# Substitutions in a minibinder against a Dasania Lrp/AsnC family regulator

The target was an Lrp/AsnC family transcriptional regulator from Dasania, possibly one domain of it: MTGTDELDRKIIDLLTTNSRESITQLAAALGVSRATVQERIRRLEKSRVIQSYTININPDYQRNLVSAHAMIAVDPKRNREVCNQLKKIPAIKSLYSVNGDYDVIAMLQEPTTEELDVQLEEIGCMEGVTRTSTLILLSKLL

The starting design was a 64-residue, three-helix minibinder: SEEERRRLRELIARLFARYGPRMAQALFPMIEQAWQEARQQGREVEFEEYLQAYLEQLFRQAAQ

In silico complex, binder last:
């Protein structure tokens, strides 16, 4: 919503590449004062143009996560409520609205099949969820 | 082979017929991402082979 200028875009680009860059490093790279960079970052965070900071983990060191795809049928009267609850579940990595026999499809990841089974059961027990169909993606797919 | 391609086409058609186009459209990028992750973990599998195995497992579980 808040308009961003060229300096804001450059700050976003640099932080997107490496979010650990310090105010001093950003200021040096952009040729502006540290105070200017700090103010701009504060505004971007307050306006939620910058919503959060995260990391990308090298796949070589990443734990082998177990994935599942879940198709979820929802009572039409509770669709919005259920979708809002699903969005809050950390194990759900993506969520799609669909139609037909099911209303939502989700991709989930957990470190173990046991944890994934627990999460899938909790989803199936949510008020408003009428049916689920799940596929756990095991490494044994030929 | 031509028989494997024909079977895959049948599975894809069954996917659209059983679950509808919006679910099929949502599933394909999810399957492709799963396939890319498997390749990054060292599995040498073609996408069509992965897709066929996915759809066969999907329909096997749906039959229950």
């Amino acid at each position: 919503m808040t308009g961003t200028d060229e300096l804001d875009r450059k700050i976003i680009d640099l932080l997107t590449t490496n979010s650990r860059e310090s105010i001093t490093q950003l200021a040096a790279a952009l040729g502006v004062s540290r105070a200017t960079v700090q103010e701009r970052i504060r505004r971007l965070e307050k306006s939620r143009v910058i919503q959060s900071y995260t990391i990308n983990i090298n796949p070589d060191y990443q734990r082998n996560l177990v994935s599942a795809h879940a198709m979820i049928a929802v009572d039409p009267k509770r669709n919005r409520e259920v979708c809002n609850q699903l969005k809050k579940i950390p194990a759900i990595k993506s969520l799609y609205s669909v139609n037909g026999d099911y209303d939502v499809i989700a991709m989930l990841q957990e470190p173990t099949t046991e944890e994934l089974d627990v999460q899938l059961e909790e989803i199936g027990c949510m008020e408003g969820v009428t049916r689920t169909s799940t596929l756990i993606l095991l490494s044994k797919l030929l | 082979s031509e028989e494997e391609r024909r079977r895959l086409r049948e599975l894809i058609a069954r996917l659209f017929a059983r679950y509808g186009p919006r679910m099929a459209q949502a599933l394909f990028p999810m399957i492709e991402q799963a396939w890319q992750e498997a390749r990054q973990q060292g599995r040498e599998v073609e996408f069509e082979e992965y897709l066929q195995a996915y759809l066969e497992q999907l329909f096997r579980q749906a039959a229950q």

The site was a face of strands bearing the target's His69, Met71, Tyr96, Ile105, Met107, Leu135 and Leu137, bordered by loops. The binder met it mainly through helices 2 and 3, while Arg18 and Tyr19 of helix 1 reached the target's Asp101 and Tyr102. All structures and binding effects were computed, not measured, and may be mistaken.

## Trial 1

For the Glu4 to Arg variant, the predicted strength of binding persisted. Neither side chain kept a contact with the target, which probably explains why reversing this helix 1 charge mattered little. The starting design remained the current lead.

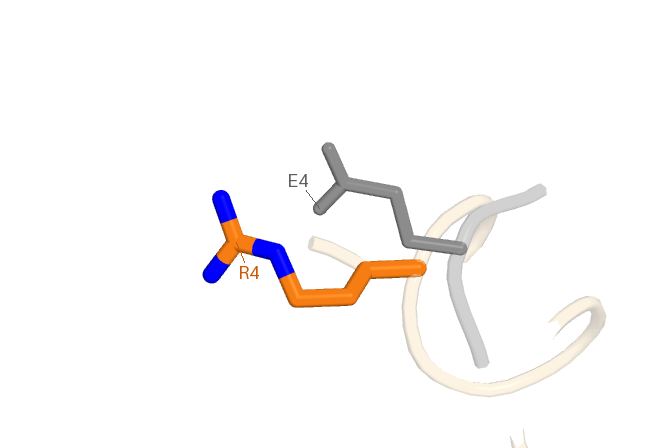
Glu4 to Arg, with the old side chain gray and the new one orange; target residues, blue in close-ups, are too distant to appear. In every panel, a dashed line is a polar contact in that particular model; the discussion ignores those that don't recur across predictions.

## Trial 2

With Glu37 to Trp and Ala53 to Ser, binding was predicted to be much poorer. Glu37, on helix 2, had grazed the target's Ser67 and Gln109, and Ala53, on helix 3, had rested on its Leu142. The variant had no reliable placement, so neither the bulky ring nor the new hydroxyl could be singled out. Both were dropped.

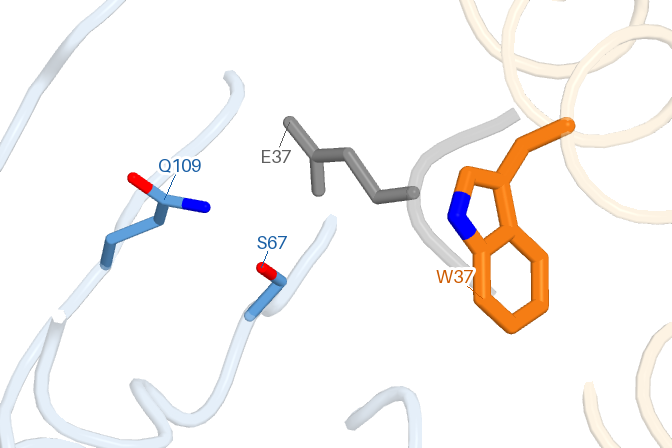
Glu37 to Trp, overlaid on the earlier pose, with target Ser67 and Gln109.

## Trial 3

The modelled interface for Met23 to Phe with Ala26 to Gly was likely worse than the current lead's. On helix 2, Met23 had nestled among the target's Met71, Val98 and Tyr102, and Ala26 against its Tyr96. The new pose was uncertain. A rigid ring may have fitted poorly, or glycine may have loosened the helix; neither was kept.

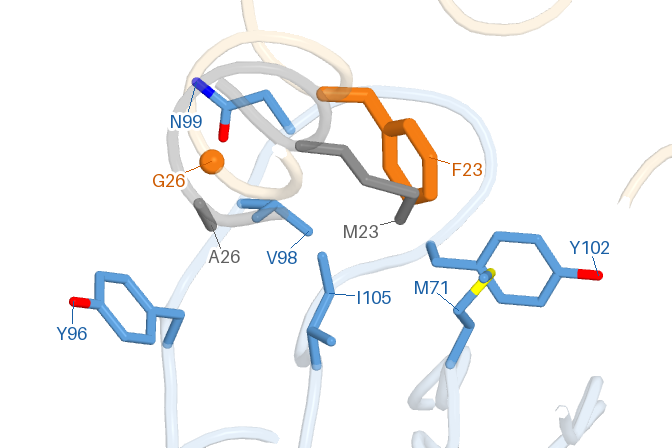
Met23 to Phe and Ala26 to Gly, with target Met71, Tyr96, Val98 and Tyr102.

## Trial 4

Once Arg43 to Leu and Leu58 to Ile were in the sequence, expected affinity was far lower. Arg43, in a binder loop, had hydrogen-bonded to the target backbone at Ser139 and Leu141, which a leucine side chain cannot do. Leu58, on helix 3, had only brushed target Met71 and Leu135. No dependable pose emerged to separate the effects, and both were discarded.

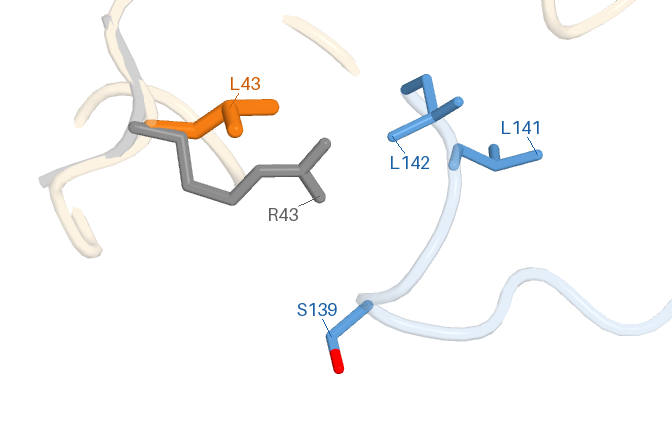
Arg43 to Leu, overlaid on the earlier pose, with target Ser139, Leu141 and Leu142.

## Trial 5

Against the current lead, the Ala26 to Phe and Gln57 to Arg variant lost heavily on predicted affinity. Ala26 had sat against target Tyr96, and Gln57, on helix 3, against target Leu135. Crowding at the first position or charge at the second could have been responsible, but the pose was unresolved. The lead stood.

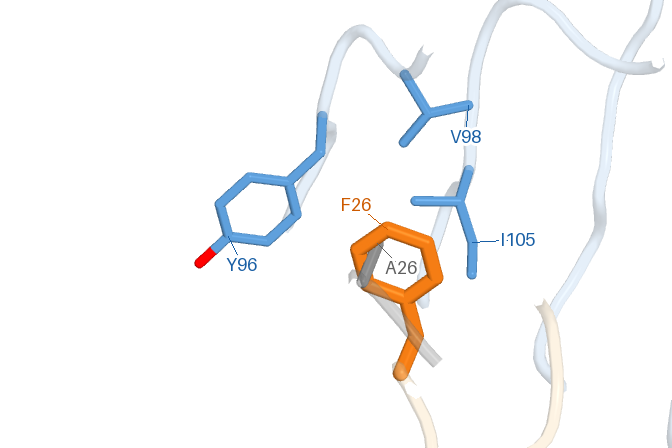
Ala26 to Phe, with target Tyr96, Val98 and Ile105.

## Trial 6

The Leu27 to Phe variant, built from the current lead, was modelled as much the weaker binder and was set aside. Leu27, on helix 2, had pressed against target Ile105. With phenylalanine the binder could not be placed confidently, suggesting that size and shape mattered here as well as hydrophobicity.

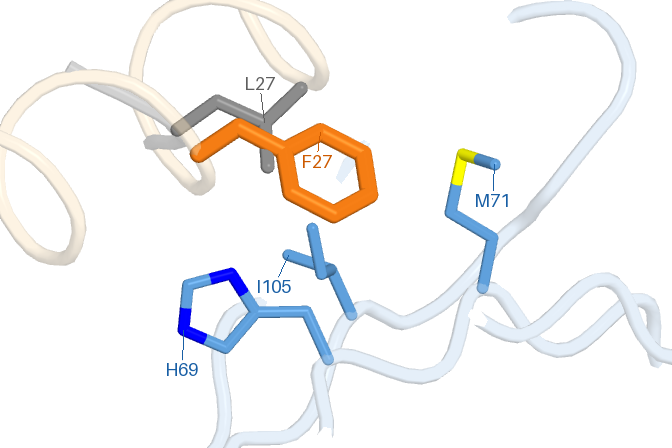
Leu27 to Phe, overlaid on the earlier pose, with target His69, Met71 and Ile105.

## Trial 7

For the Gln33 to Glu variant, computed binding strength held about level. This helix 2 position had no lasting target contact before or after, so the added charge apparently had little to act on. The lead was unchanged.

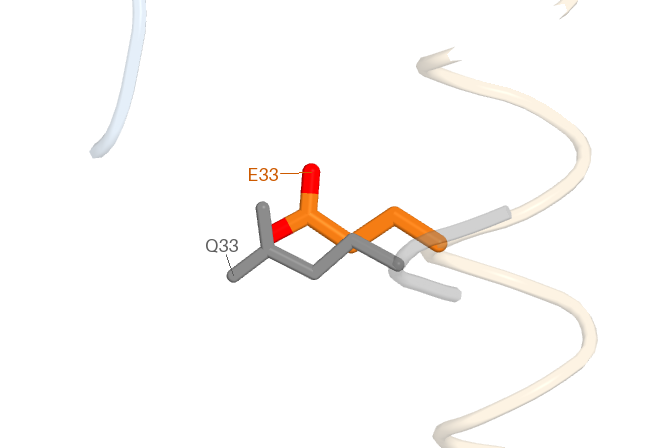
Gln33 to Glu, with no target residue near enough to be drawn.

## Trial 8

With Leu27 to Phe and Glu49 to Asp, binding was expected to be far poorer. Glu49, on helix 3, had only skimmed target Leu142. Shortening it did not rescue the phenylalanine, and the pose was again unreliable. Neither was retained.

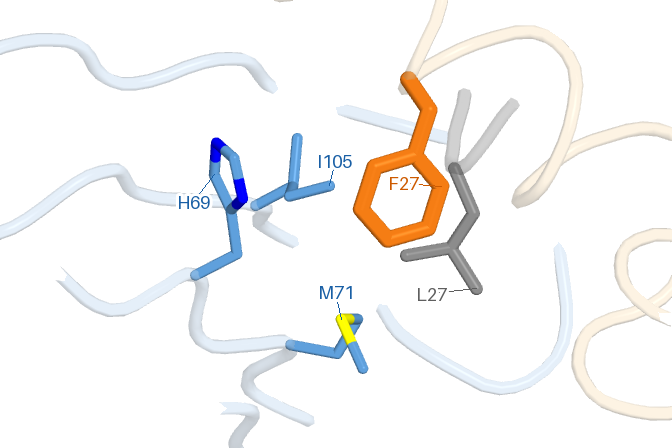
Leu27 to Phe, with target His69, Met71 and Ile105.

## Trial 9

The predicted interface for Leu27 to Phe with Tyr54 to His was much worse than the current lead's. Tyr54, on helix 3, had hydrogen-bonded to target His69 and lain against that residue, Leu135 and Leu137. Histidine has less reach, but no clear pose emerged, and Phe27 alone had already caused a large drop. Both were dropped.

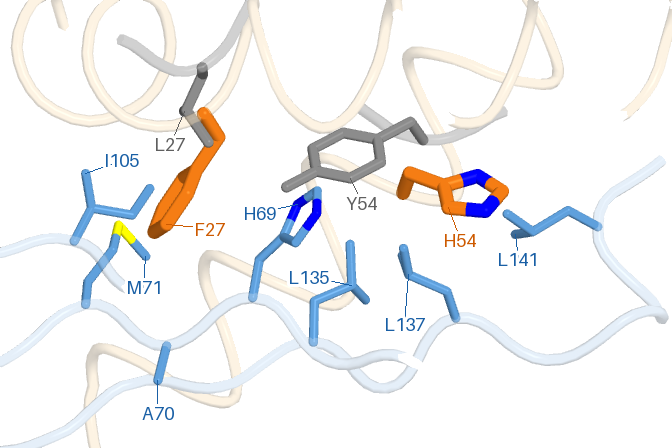
Tyr54 to His and Leu27 to Phe, overlaid on the earlier pose, with target His69, Ile105, Leu135 and Leu137.

## Trial 10

Once Ala53 to Gln and Gln57 to Leu were in place, predicted affinity was higher. Leu57 kept the contact with target Leu135, while Gln53 touched target Leu142 more lightly than alanine had. Pairing leucine with leucine plausibly improved the hydrophobic packing, though neither substitution was tested alone. This variant became the current lead.

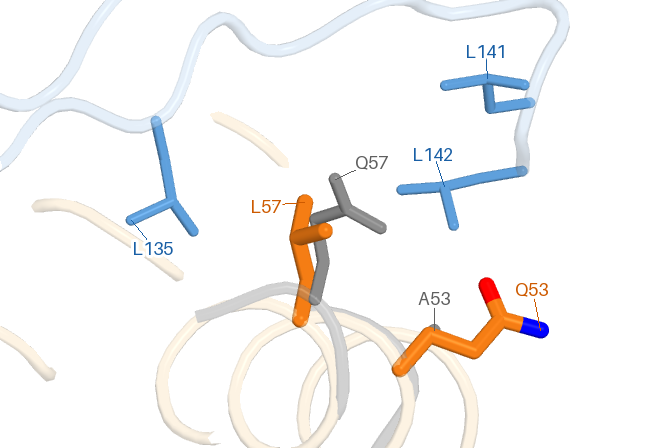
Gln57 to Leu and Ala53 to Gln, with target Leu135, Leu141 and Leu142.

## Trial 11

Against the current lead, the Met30 to Leu and Gln52 to Ile variant won on computed affinity. Leu30, on helix 2, met the same target residues as methionine: His69, Tyr96, Ile105 and Met107. Position 52, on helix 3, stayed clear of the target. Less flexible leucine may have settled there more readily, but the contacts did not explain the gain or exclude a role for Ile52. Both were carried forward.

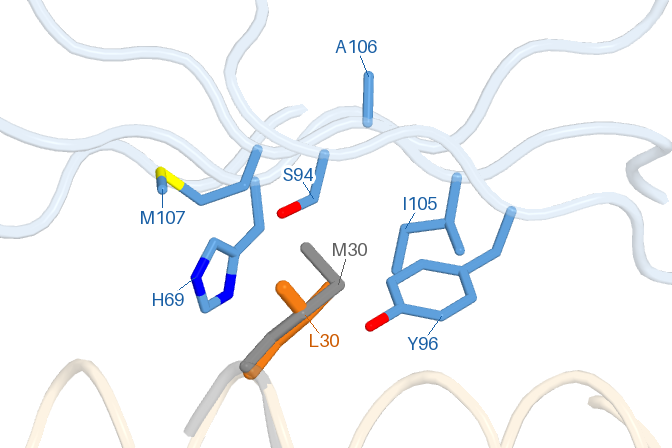
Met30 to Leu, with target His69, Tyr96, Ile105 and Met107.

## Trial 12

The Gln61 to His variant, built from the current lead, was predicted to be a far weaker binder. In the lead, Gln61 on helix 3 hydrogen-bonded to the backbone of target Thr134. A shorter, stiffer histidine may have been unable to copy that geometry, though its pose was uncertain. Glutamine stayed.

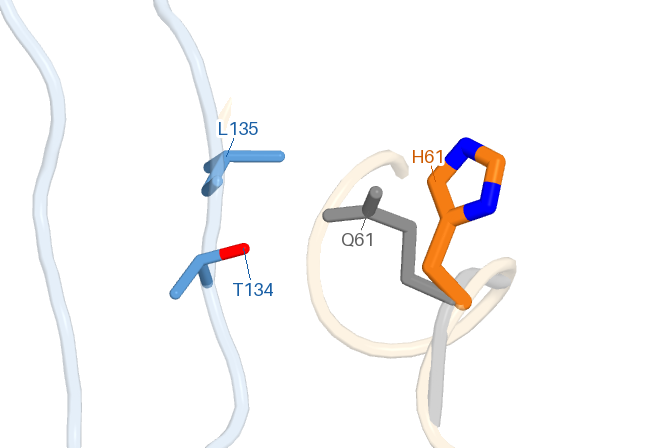
Gln61 to His, overlaid on the earlier pose, with target Thr134 and Leu135.

## Trial 13

For the Arg22 to Ser variant, predicted binding strength grew greatly. Arg22, early in helix 2, had hydrogen-bonded to the backbone of target Ser97. Serine bonded instead to the backbone of target Asn99 and fitted against both Val98 and Asn99. A small polar side chain probably let the helix sit more snugly against this loop. Although the binder's Glu37 lost a hydrogen bond to target Ser67, the variant became the current lead.

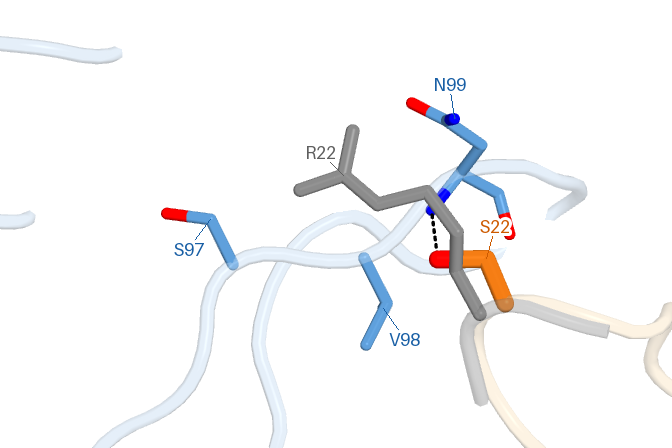
Arg22 to Ser, with target Ser97, Val98 and Asn99.

## Trial 14

With Leu27 to Phe made in this lead, modelled binding was much poorer. The ring kept target Ile105 and reached Met71, but the binder's Leu58 exchanged target Met71 for Leu135, and its Ser22 lost target Val98. The extra bulk seemed to disturb the surrounding fit, so leucine was retained.

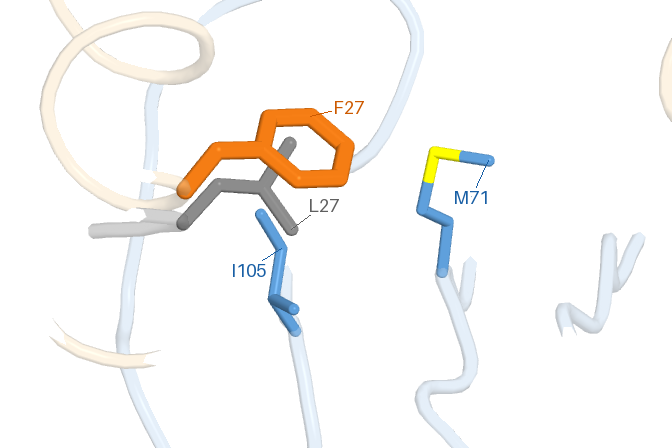
Leu27 to Phe, with target Met71 and Ile105.

## Trial 15

The computed interface for Trp35 to Tyr with Glu37 to Trp was far worse than the current lead's. Position 35, on helix 2, engaged the target in neither form. Position 37 traded a hydrogen bond to target Gln109 for contact with target Gln62. On helix 3, Leu57 and Leu58 lost target Leu142 and Met71 respectively, suggesting a shifted fit. Neither substitution was kept.

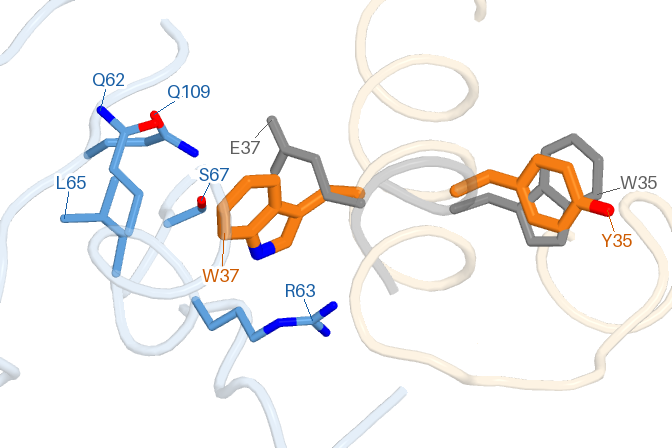
Glu37 to Trp and Trp35 to Tyr, with target Gln62, Leu65, Ser67 and Gln109.

## Trial 16

Once Gln33 to Glu and Ala34 to Thr were introduced, expected affinity was much lower. Both helix 2 positions had made only glancing contacts. Glu33 now hydrogen-bonded to target Ser94 and leaned on Met107, and Thr34 pressed on target His69 and Leu137, but the binder's Leu30 lost Met107. The additions may have crowded the central packing or partly buried polar groups. The pair was discarded.

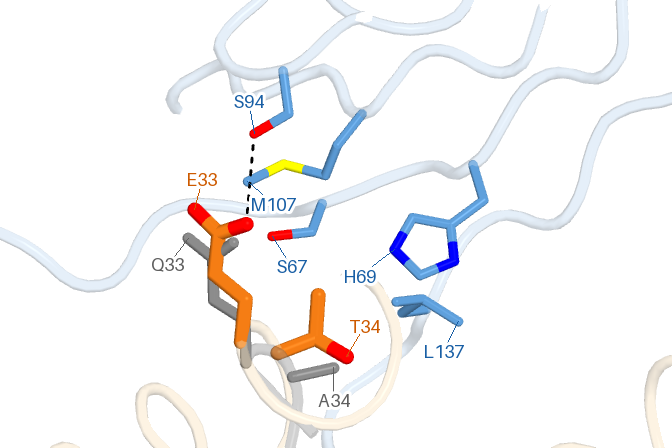
Ala34 to Thr and Gln33 to Glu, with target His69, Ser94, Met107 and Leu137.

## Trial 17

Against the current lead, the Leu27 to Phe and Gln33 to Glu variant lost by a wide margin on predicted affinity. Glu33 again bonded to target Ser94, but as with Phe27 alone, the ring reached target Met71 while the binder's Leu58 lost it and Ser22 lost target Val98. The new bond apparently could not compensate, and the lead stood.

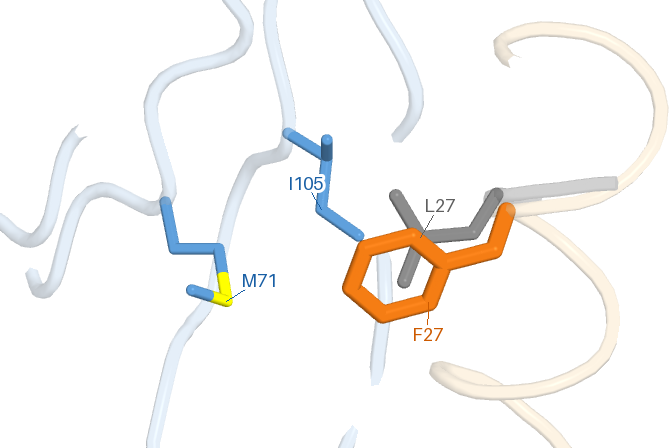
Leu27 to Phe, with target Met71 and Ile105.

## Trial 18

The Glu37 to Trp variant, built from the current lead, was computed to be much the weaker binder. Tryptophan lay against target Leu65 and Ser139 but gave up the hydrogen bond to Gln109. This substitution alone sufficed for a large loss, suggesting that a polar partner suited this edge better than a bulky ring. Glutamate stayed.

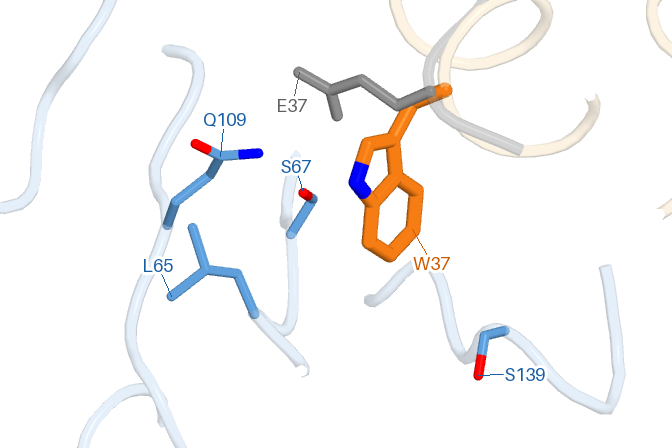
Glu37 to Trp, with target Leu65, Ser67, Gln109 and Ser139.

## Trial 19

For the Glu37 to Trp and Gln61 to His variant, predicted binding strength shrank sharply. The replaced side chains had hydrogen-bonded to target Gln109 and the Thr134 backbone respectively, and Gln61 had also rested on target Leu135. Each substitution had been costly alone, and together they gave no trustworthy pose. Neither was adopted.

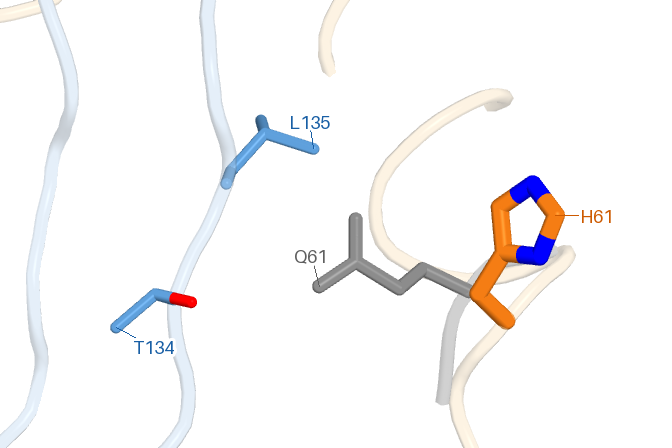
Gln61 to His, overlaid on the earlier pose, with target Thr134 and Leu135.

## The final design and what the target favored

The best design came from trial 13 and carried Arg22 to Ser, Met30 to Leu, Gln52 to Ile, Ala53 to Gln and Gln57 to Leu. Its interface was modelled with confidence, and it was predicted to bind far better than the start.

Final sequence: SEEERRRLRELIARLFARYGPSMAQALFPLIEQAWQEARQQGREVEFEEYLIQYLELLFRQAAQ

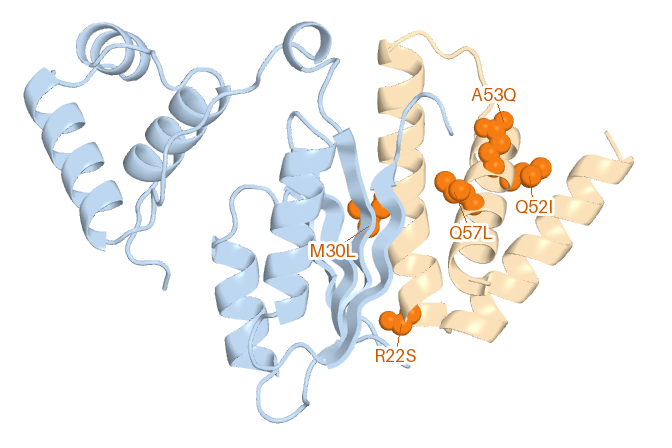
The final complex, with the target pale blue, the binder pale orange and the side chains that differ from the start as orange spheres.

The predictions favored flexible or aliphatic hydrophobic side chains across the target's strands: binder Met23 by target Met71, Leu27 on Ile105, Leu30 between His69 and Tyr96, and Leu57 on Leu135 and Leu142. Binder Ala26 sat against target Tyr96, and Tyr54 supplied both packing and a hydrogen bond to target His69. Of these positions, only 27 was varied alone.

Around the rim, the models preferred well-placed polar groups: a small serine at binder position 22 for the target's Asn99 backbone, Glu37 for Gln109 and Gln61 for the Thr134 backbone. Binder Arg18 formed a salt bridge with target Asp101 and Arg43 bonded to the Leu142 backbone, though neither was tested in isolation.

The predictions argued most clearly against Phe27, Trp37 and His61 in the binder, and against pairing Glu33 with Thr34. Added bulk or new contacts did not pay in the models when existing packing or hydrogen bonds were lost.